We start with a minibinder of 93 residues that rests its second and third helices against a 2Fe-2S ferredoxin-type domain-containing protein from Alphaproteobacteria.

Here is the target: MDTQKITFSFVSPDGDRQDVTASPGETVMQVAYQHGIEGIAAECGGSMSCGTCHVVLDAAAFERLDAPTEGEIEMLDLVSSARQPTSRLSCQVKVSEGLAGASVHIPESQF

And here is the starting design: QYRNFSRREAREIIAYSRRRAIFFSDFARRHRELRAGGGALPRADVLSVRREIKRLAHILRHLMKQFRNDPELFRELKELQMDYLFYFHILLQ

In silico complex, binder last:
Amino acid sequence: MDTQKITFSFVSPDGDRQDVTASPGETVMQVAYQHGIEGIAAECGGSMSCGTCHVVLDAAAFERLDAPTEGEIEMLDLVSSARQPTSRLSCQVKVSEGLAGASVHIPESQF
Amino acid sequence: QYRNFSRREAREIIAYSRRRAIFFSDFARRHRELRAGGGALPRADVLSVRREIKRLAHILRHLMKQFRNDPELFRELKELQMDYLFYFHILLQ
Repeated sequence: MDTQKITFSFVSPDGDRQDVTASPGETVMQVAYQHGIEGIAAECGGSMSCGTCHVVLDAAAFERLDAPTEGEIEMLDLVSSARQPTSRLSCQVKVSEGLAGASVHIPESQF
Repeated sequence: QYRNFSRREAREIIAYSRRRAIFFSDFARRHRELRAGGGALPRADVLSVRREIKRLAHILRHLMKQFRNDPELFRELKELQMDYLFYFHILLQ
């Protein structure tokens, strides 16, 4: 049996949905890059340090995934984009079974 | 909550923040080097610097919102904010 793949969706600010398939261990930011998803800024180029990788998860996916660390919470307070209760930094969200079928909403602006 | 600042006040804040960024950059580099060698900077110092970065980053974010229609100031503020987030991230590690 092949290494399990996880399918989830990016949802643009316009509501357009793009399904993606990814391997456990990759980050949501890496998957977005690999699939040409727009709206997750390239400011840090994947350095996981810029805070411009903000996404908003659907509530069910947010609850299924590991909670953000205290550090991620503090970084989310610093990002320029509007923070929501289910906001995450996509560079900190690992692809896992909890992400299966999830909707990952891209905010209208990272700034 | 922050009041609106004049352009002159914003530039003074930028200048101050640039000076502090030199210290933050050096502090973050030292932290990373010590961690790599199995050591660490004093925890109280790391937490104190994180608090300072966070406070200034919030002011910079406010200015970015206030001056979003001023391309020159916005770009300067954005560059500083990105640097501050980078240093903060290193100090979380």

From the binder's helix 2, Arg50 forms a salt bridge with target Glu74, while Lys54 and His58 lean on target Leu78. From helix 3, Leu85, Phe88, His89 and Leu92 gather around target Met75, and Lys78 and Met82 reach target Phe111.

Every structure and effect we discuss is computed, and none has been confirmed by experiment. Each candidate carries substitutions in the binder and is compared with the baseline, the best design so far.

## Candidate 1: position 57

We first change Ala57 to Val, on helix 2, where alanine only grazes target Leu78. Following this substitution, the complex shows improved predicted binding. Valine settles against that leucine, and its extra methyl groups probably fill spare hydrophobic space. Val57 joins the baseline.

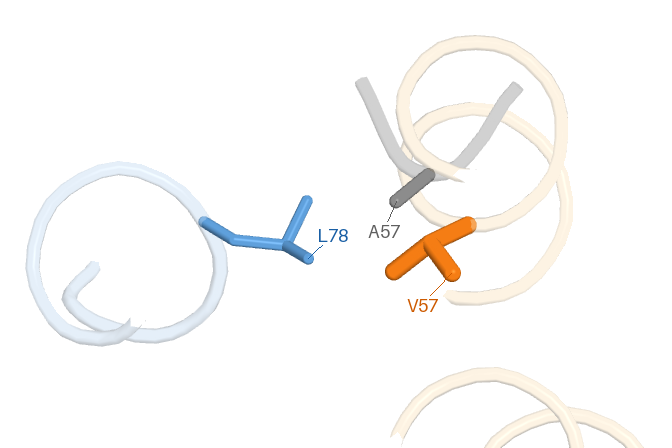
Ala57 to Val beside target Leu78, with the old side chain gray, the new one orange and the target in blue. Here and below, any dashes link polar atoms that lie close in one sampled model; the text follows the consensus of the predictions, so the two can differ.

## Candidate 2: positions 50 and 61

Next come Arg50 to Asn and Arg61 to Val, both on helix 2. Arg50 pairs with target Glu74, and Arg61 hydrogen-bonds to the target backbone at Val79 and Gln110. When these are modeled, the complex is destabilized. Asn50 makes no lasting contact, and Val61 just brushes target Leu78. Either lost polar link could be responsible, and we keep neither substitution.

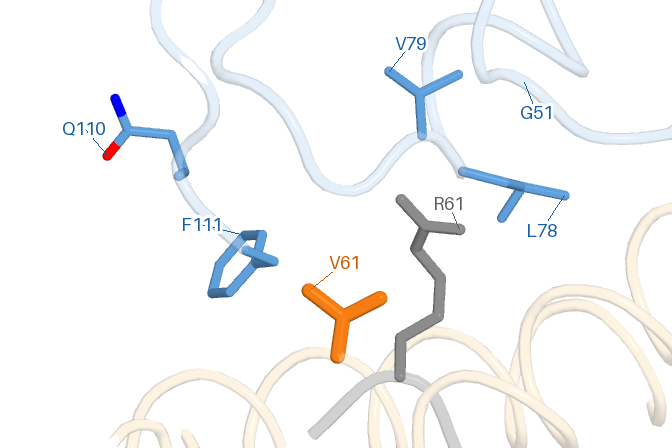
Arg61 to Val, with target Leu78, Val79, Gln110 and Phe111.

## Candidate 3: positions 61 and 74

Now we combine Arg61 to Ser with Phe74 to Arg, on helix 3. Both original residues touch target Phe111. The predicted interaction loses a great deal of strength against the baseline. No reliable bound arrangement emerges, so we can only suspect the loss of Arg61's hydrogen bonds, Phe74's aromatic contact, or both.

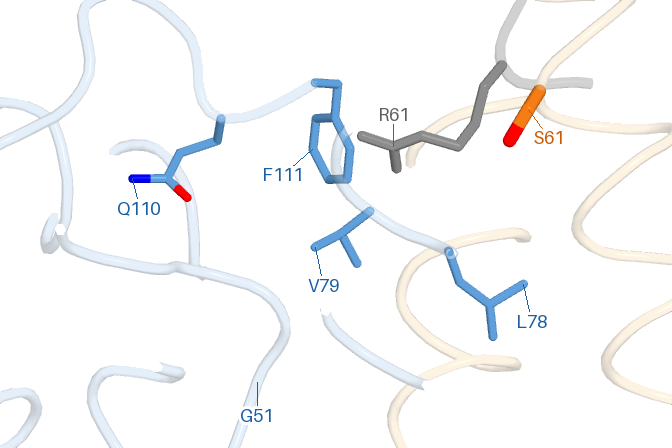
Arg61 to Ser, with target Leu78, Val79, Gln110 and Phe111.

## Candidate 4: positions 54 and 57

Here we have Lys54 to Gln and Val57 to Phe. Both old side chains lie against target Leu78, and the lysine also pairs with target Glu74. The verdict is sharply reduced predicted binding. The binder cannot be placed with confidence. Lost charge or an oversized ring might explain this, but the pair doesn't let us separate them.

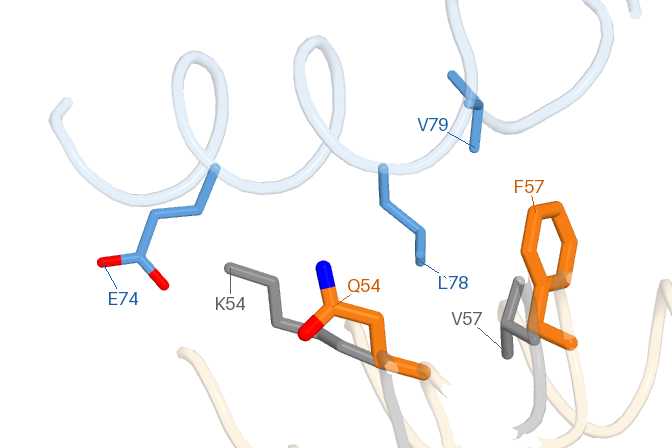
Lys54 to Gln and Val57 to Phe, with target Glu74, Leu78 and Val79.

## Candidate 5: positions 61 and 85

Let's talk about Arg61 to Asn with Leu85 to Arg. Arg61 bonds to the backbone of target Val79 and Gln110, while Leu85 rests on target Leu78 and Val79. The pair is predicted to help binding.

Arg85 hydrogen-bonds to the backbone of target Cys50 and Leu78, Asn61 to that same leucine's backbone, and both to target Ser80. Binder Lys54 and His58 also pick up target Asp77. Exposed backbone oxygens plausibly suit arginine, with its long reach and several hydrogen-bond donors. We carry both substitutions forward.

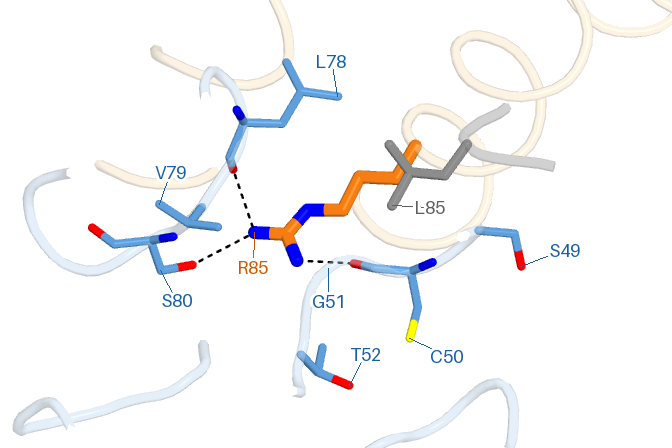
Leu85 to Arg among target Cys50, Leu78, Val79 and Ser80.

## Candidate 6: position 54

We change Lys54 to Asn, replacing a residue that now forms salt bridges with target Glu74 and Asp77. Following this substitution, the complex shows severely impaired predicted binding. There is no trustworthy pose to inspect, but a short, neutral side chain probably cannot serve this acidic patch as lysine does.

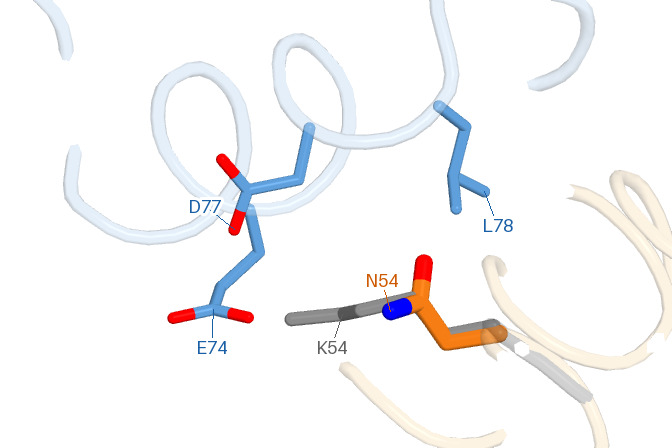
Lys54 to Asn, laid onto the earlier design's pose, with target Glu74, Asp77 and Leu78.

## Candidate 7: positions 64 and 85

Consider Met64 to Leu together with Arg85 to Leu. Met64, on helix 2, touches target Phe111, and Arg85 holds the backbone of target Cys50 and Leu78. When these are modeled, the complex is strongly destabilized. Leu64 hardly reaches the phenylalanine. Leu85 lies against target Met75, Leu78 and Val79, but its side chain cannot hydrogen-bond, which is likely part of the cost.

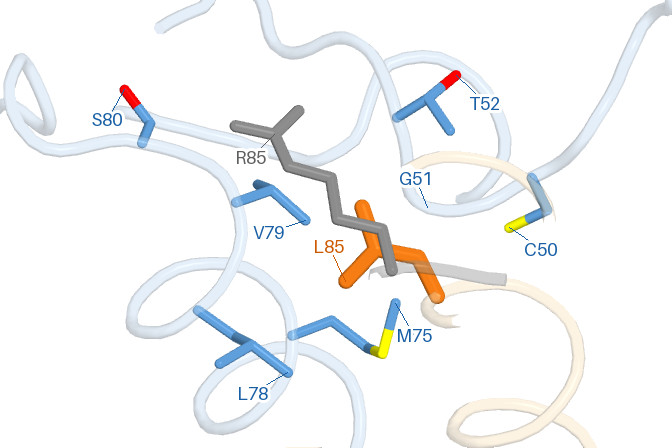
Arg85 to Leu, with target Cys50, Met75, Leu78 and Val79.

## Candidate 8: position 85

What about Arg85 to Gln alone, at the same link to target Cys50, Leu78 and Ser80? The modeled interaction loses strength against the baseline. Glutamine bonds to the backbone of target Gly51 but reproduces none of arginine's hydrogen bonds. This suggests that polarity is not enough, and that arginine's reach or charge matters.

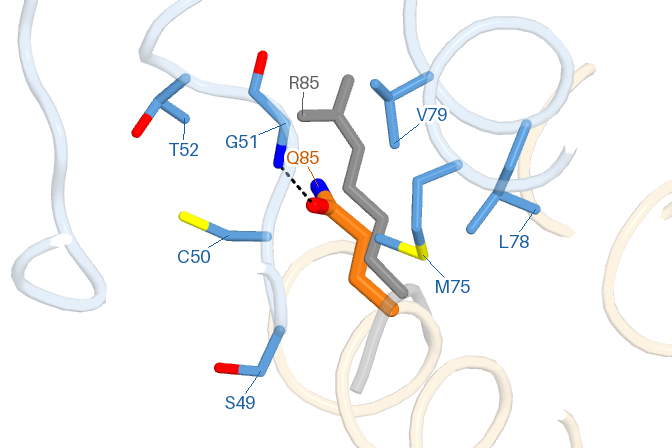
Arg85 to Gln, with target Cys50, Gly51, Leu78 and Val79.

## Candidate 9: positions 78 and 82

On helix 3, we try Lys78 to Asn and Met82 to His. Lys78 pairs with target Glu43 and touches target Phe111, while Met82 covers target Glu43, Cys50 and Thr52. The computed verdict is reduced binding. Asn78 falls out of steady contact, and His82 keeps only the glutamate. Its new hydrogen bond there apparently cannot repay the lost salt bridge and packing.

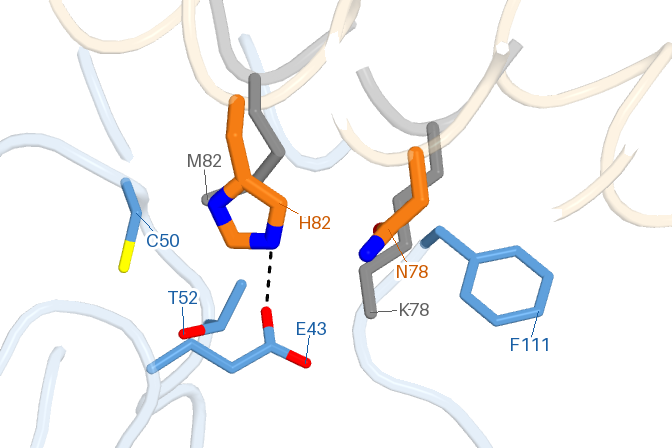
Lys78 to Asn and Met82 to His, with target Glu43, Cys50, Thr52 and Phe111.

## Candidate 10: positions 22 and 85

Let's take Ile22 to Val with Arg85 to Leu. Ile22, on helix 1, has no regular target partner, whereas Arg85 bonds to target Cys50, Leu78 and Ser80. The pair hurts predicted binding. Val22 stays out of the interface, and Leu85 again offers only nonpolar contact, so the missing arginine is the likelier cause.

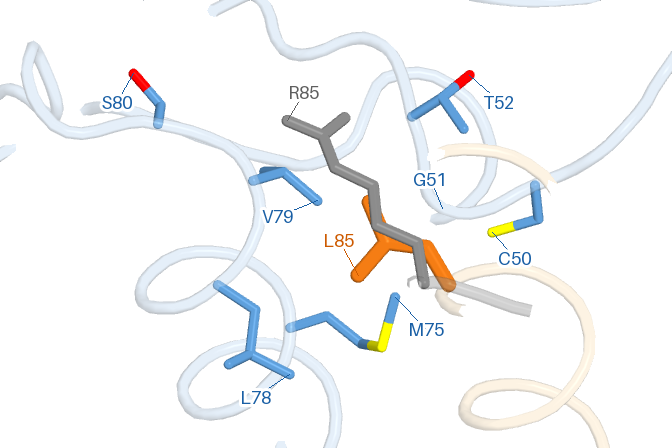
Arg85 to Leu, with target Cys50, Met75, Leu78, Val79 and Ser80.

## Candidate 11: position 61

Asn61 to Gln lengthens a side chain that hydrogen-bonds to target Leu78 and Ser80. Following this substitution, predicted binding is essentially unchanged. Glutamine bonds to the backbone of target Leu78 and Val79, so either amide seems able to find partners here. The baseline keeps Asn61.

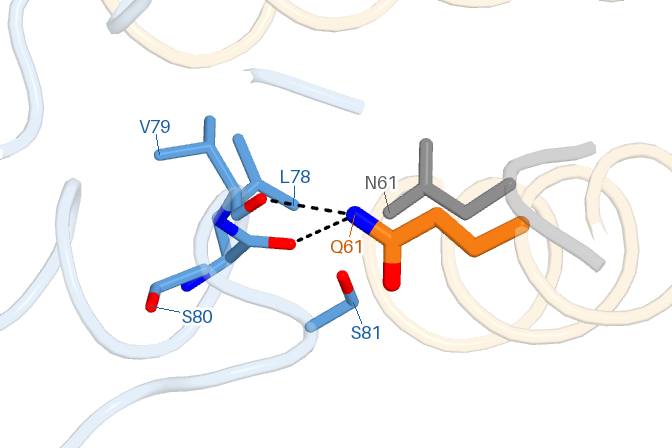
Asn61 to Gln, with target Leu78, Val79, Ser80 and Ser81.

## Candidate 12: position 50

Arg50 to Lys alters a salt-bridge partner of target Glu74. When it is modeled, the complex is largely unaffected. Lysine makes the same bridge, suggesting that either positive side chain will do. We stay with Arg50.

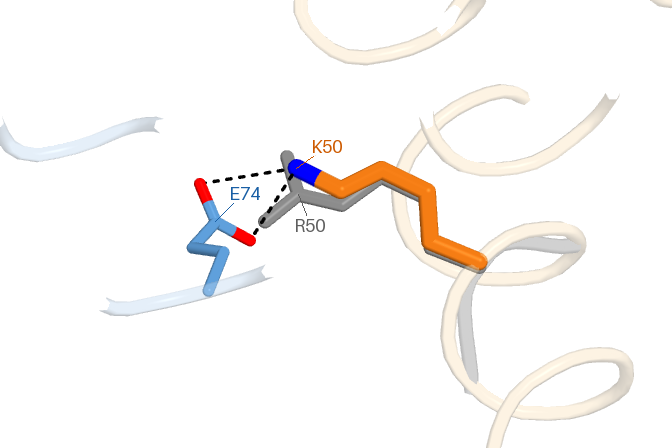
Arg50 to Lys beside target Glu74.

## Candidate 13: position 64

Met64 to Gly removes a side chain that rests on target Phe111. The predicted interaction gains a great deal of strength over the baseline.

Glycine itself scarcely meets the ring, but binder Phe74 and Gln81 now close against it, and Asn61 adds a bond to the backbone of target Val79. Removing bulk may let the target's terminal phenylalanine settle among these neighbors, room that the leucine tried earlier would not provide. Gly64 joins the baseline.

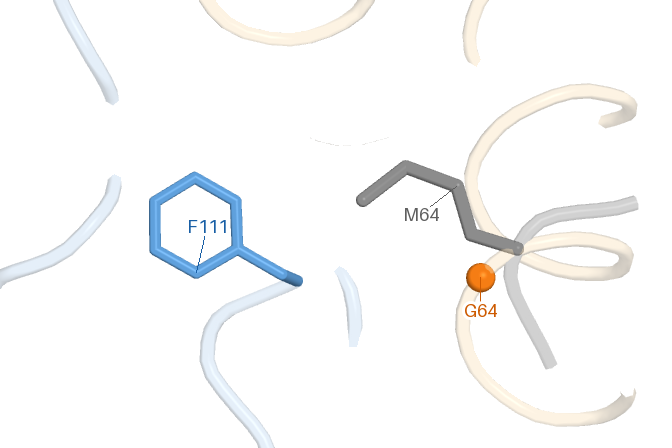
Met64 to Gly beside target Phe111.

## Candidate 14: position 54

Lys54 to Glu reverses the charge of a residue that pairs with target Asp77 and leans on target Leu78. The verdict is greatly reduced predicted binding. No dependable pose results, but repulsion from target Glu74 and Asp77 is plausible. The neutral replacements also fit a need for positive charge here.

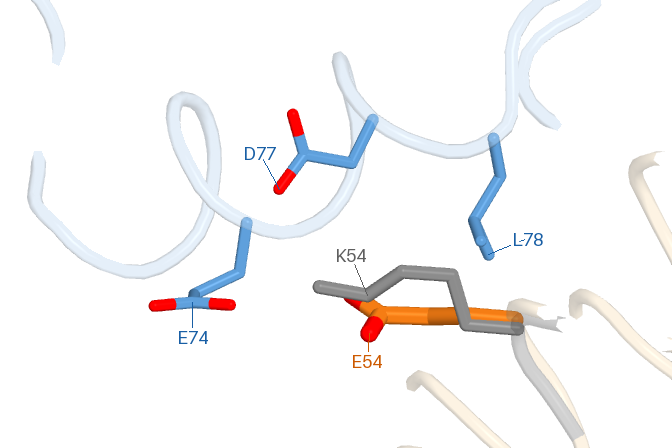
Lys54 to Glu, laid onto the earlier design's pose, with target Glu74, Asp77 and Leu78.

## Candidate 15: positions 26 and 58

Let's talk about Asp26 to Arg and His58 to Lys. Asp26, on helix 1, makes no persistent target contact, and His58 bonds to the backbone of target Asp77. The pair doesn't appreciably change predicted binding. Arg26 remains unengaged and Lys58 makes the same bond, which probably explains the tie. Neither is carried forward.

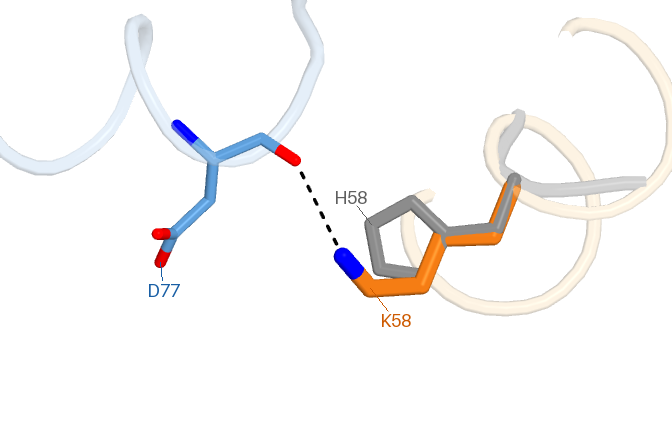
His58 to Lys beside target Asp77.

## Candidate 16: positions 85 and 89

We pair Arg85 to Thr with His89 to Arg. Arg85 now bonds to the backbone of target Cys50, Leu78 and Gln110, and His89 to that of target Met48. Following these substitutions, the complex shows heavily impaired predicted binding. Thr85 touches the target without those bonds, and Arg89 bonds to target Ser47 instead. Threonine is probably too short, though either substitution may contribute.

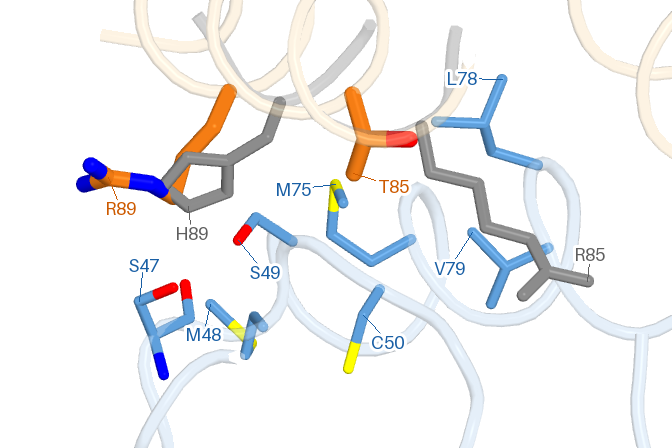
Arg85 to Thr and His89 to Arg, with target Ser47, Met48, Cys50, Met75 and Leu78.

## What this target wants

The best design overall is candidate 13, which carries Ala57 to Val, Arg61 to Asn, Met64 to Gly and Leu85 to Arg. Its interface is confidently modeled, and its predicted binding is far better than the start's.

Here is its sequence: QYRNFSRREAREIIAYSRRRAIFFSDFARRHRELRAGGGALPRADVLSVRREIKRLVHILNHLGKQFRNDPELFRELKELQMDYRFYFHILLQ

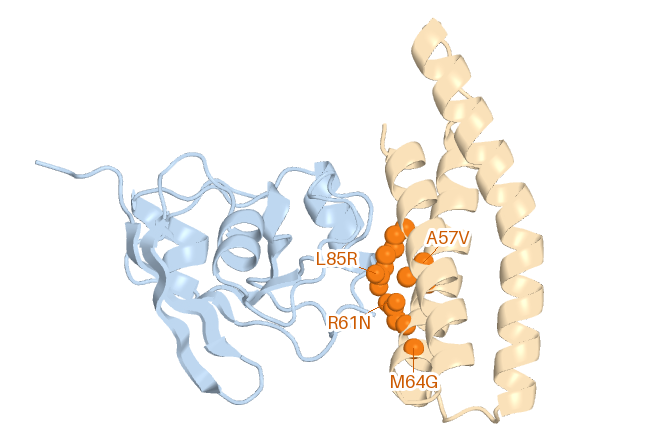
The whole final complex, with the target pale blue, the binder pale orange and the side chains that differ from the start as orange spheres.

On the binder's helix 2, the predictions favor positive charge facing target Glu74 and Asp77: lysine at 54, and arginine or lysine at 50. They favor a modest hydrophobic residue at 57, a hydrogen-bond donor at 58, an amide at 61 in the company of Arg85, and glycine at 64, near target Phe111.

On helix 3, they favor arginine at 85, bonding to several stretches of target backbone. Around it, binder Phe74, Lys78, Gln81 and Met82 enclose target Phe111, while Phe88, His89 and Leu92 cover target Met75, though none of these neighbors is tested alone.

The predictions argue against a neutral or acidic residue at 54 and a shorter, uncharged one at 85. Paired substitutions also suggest caution with a large ring at 57, a charge at 74, and shorter side chains at 78 and 82.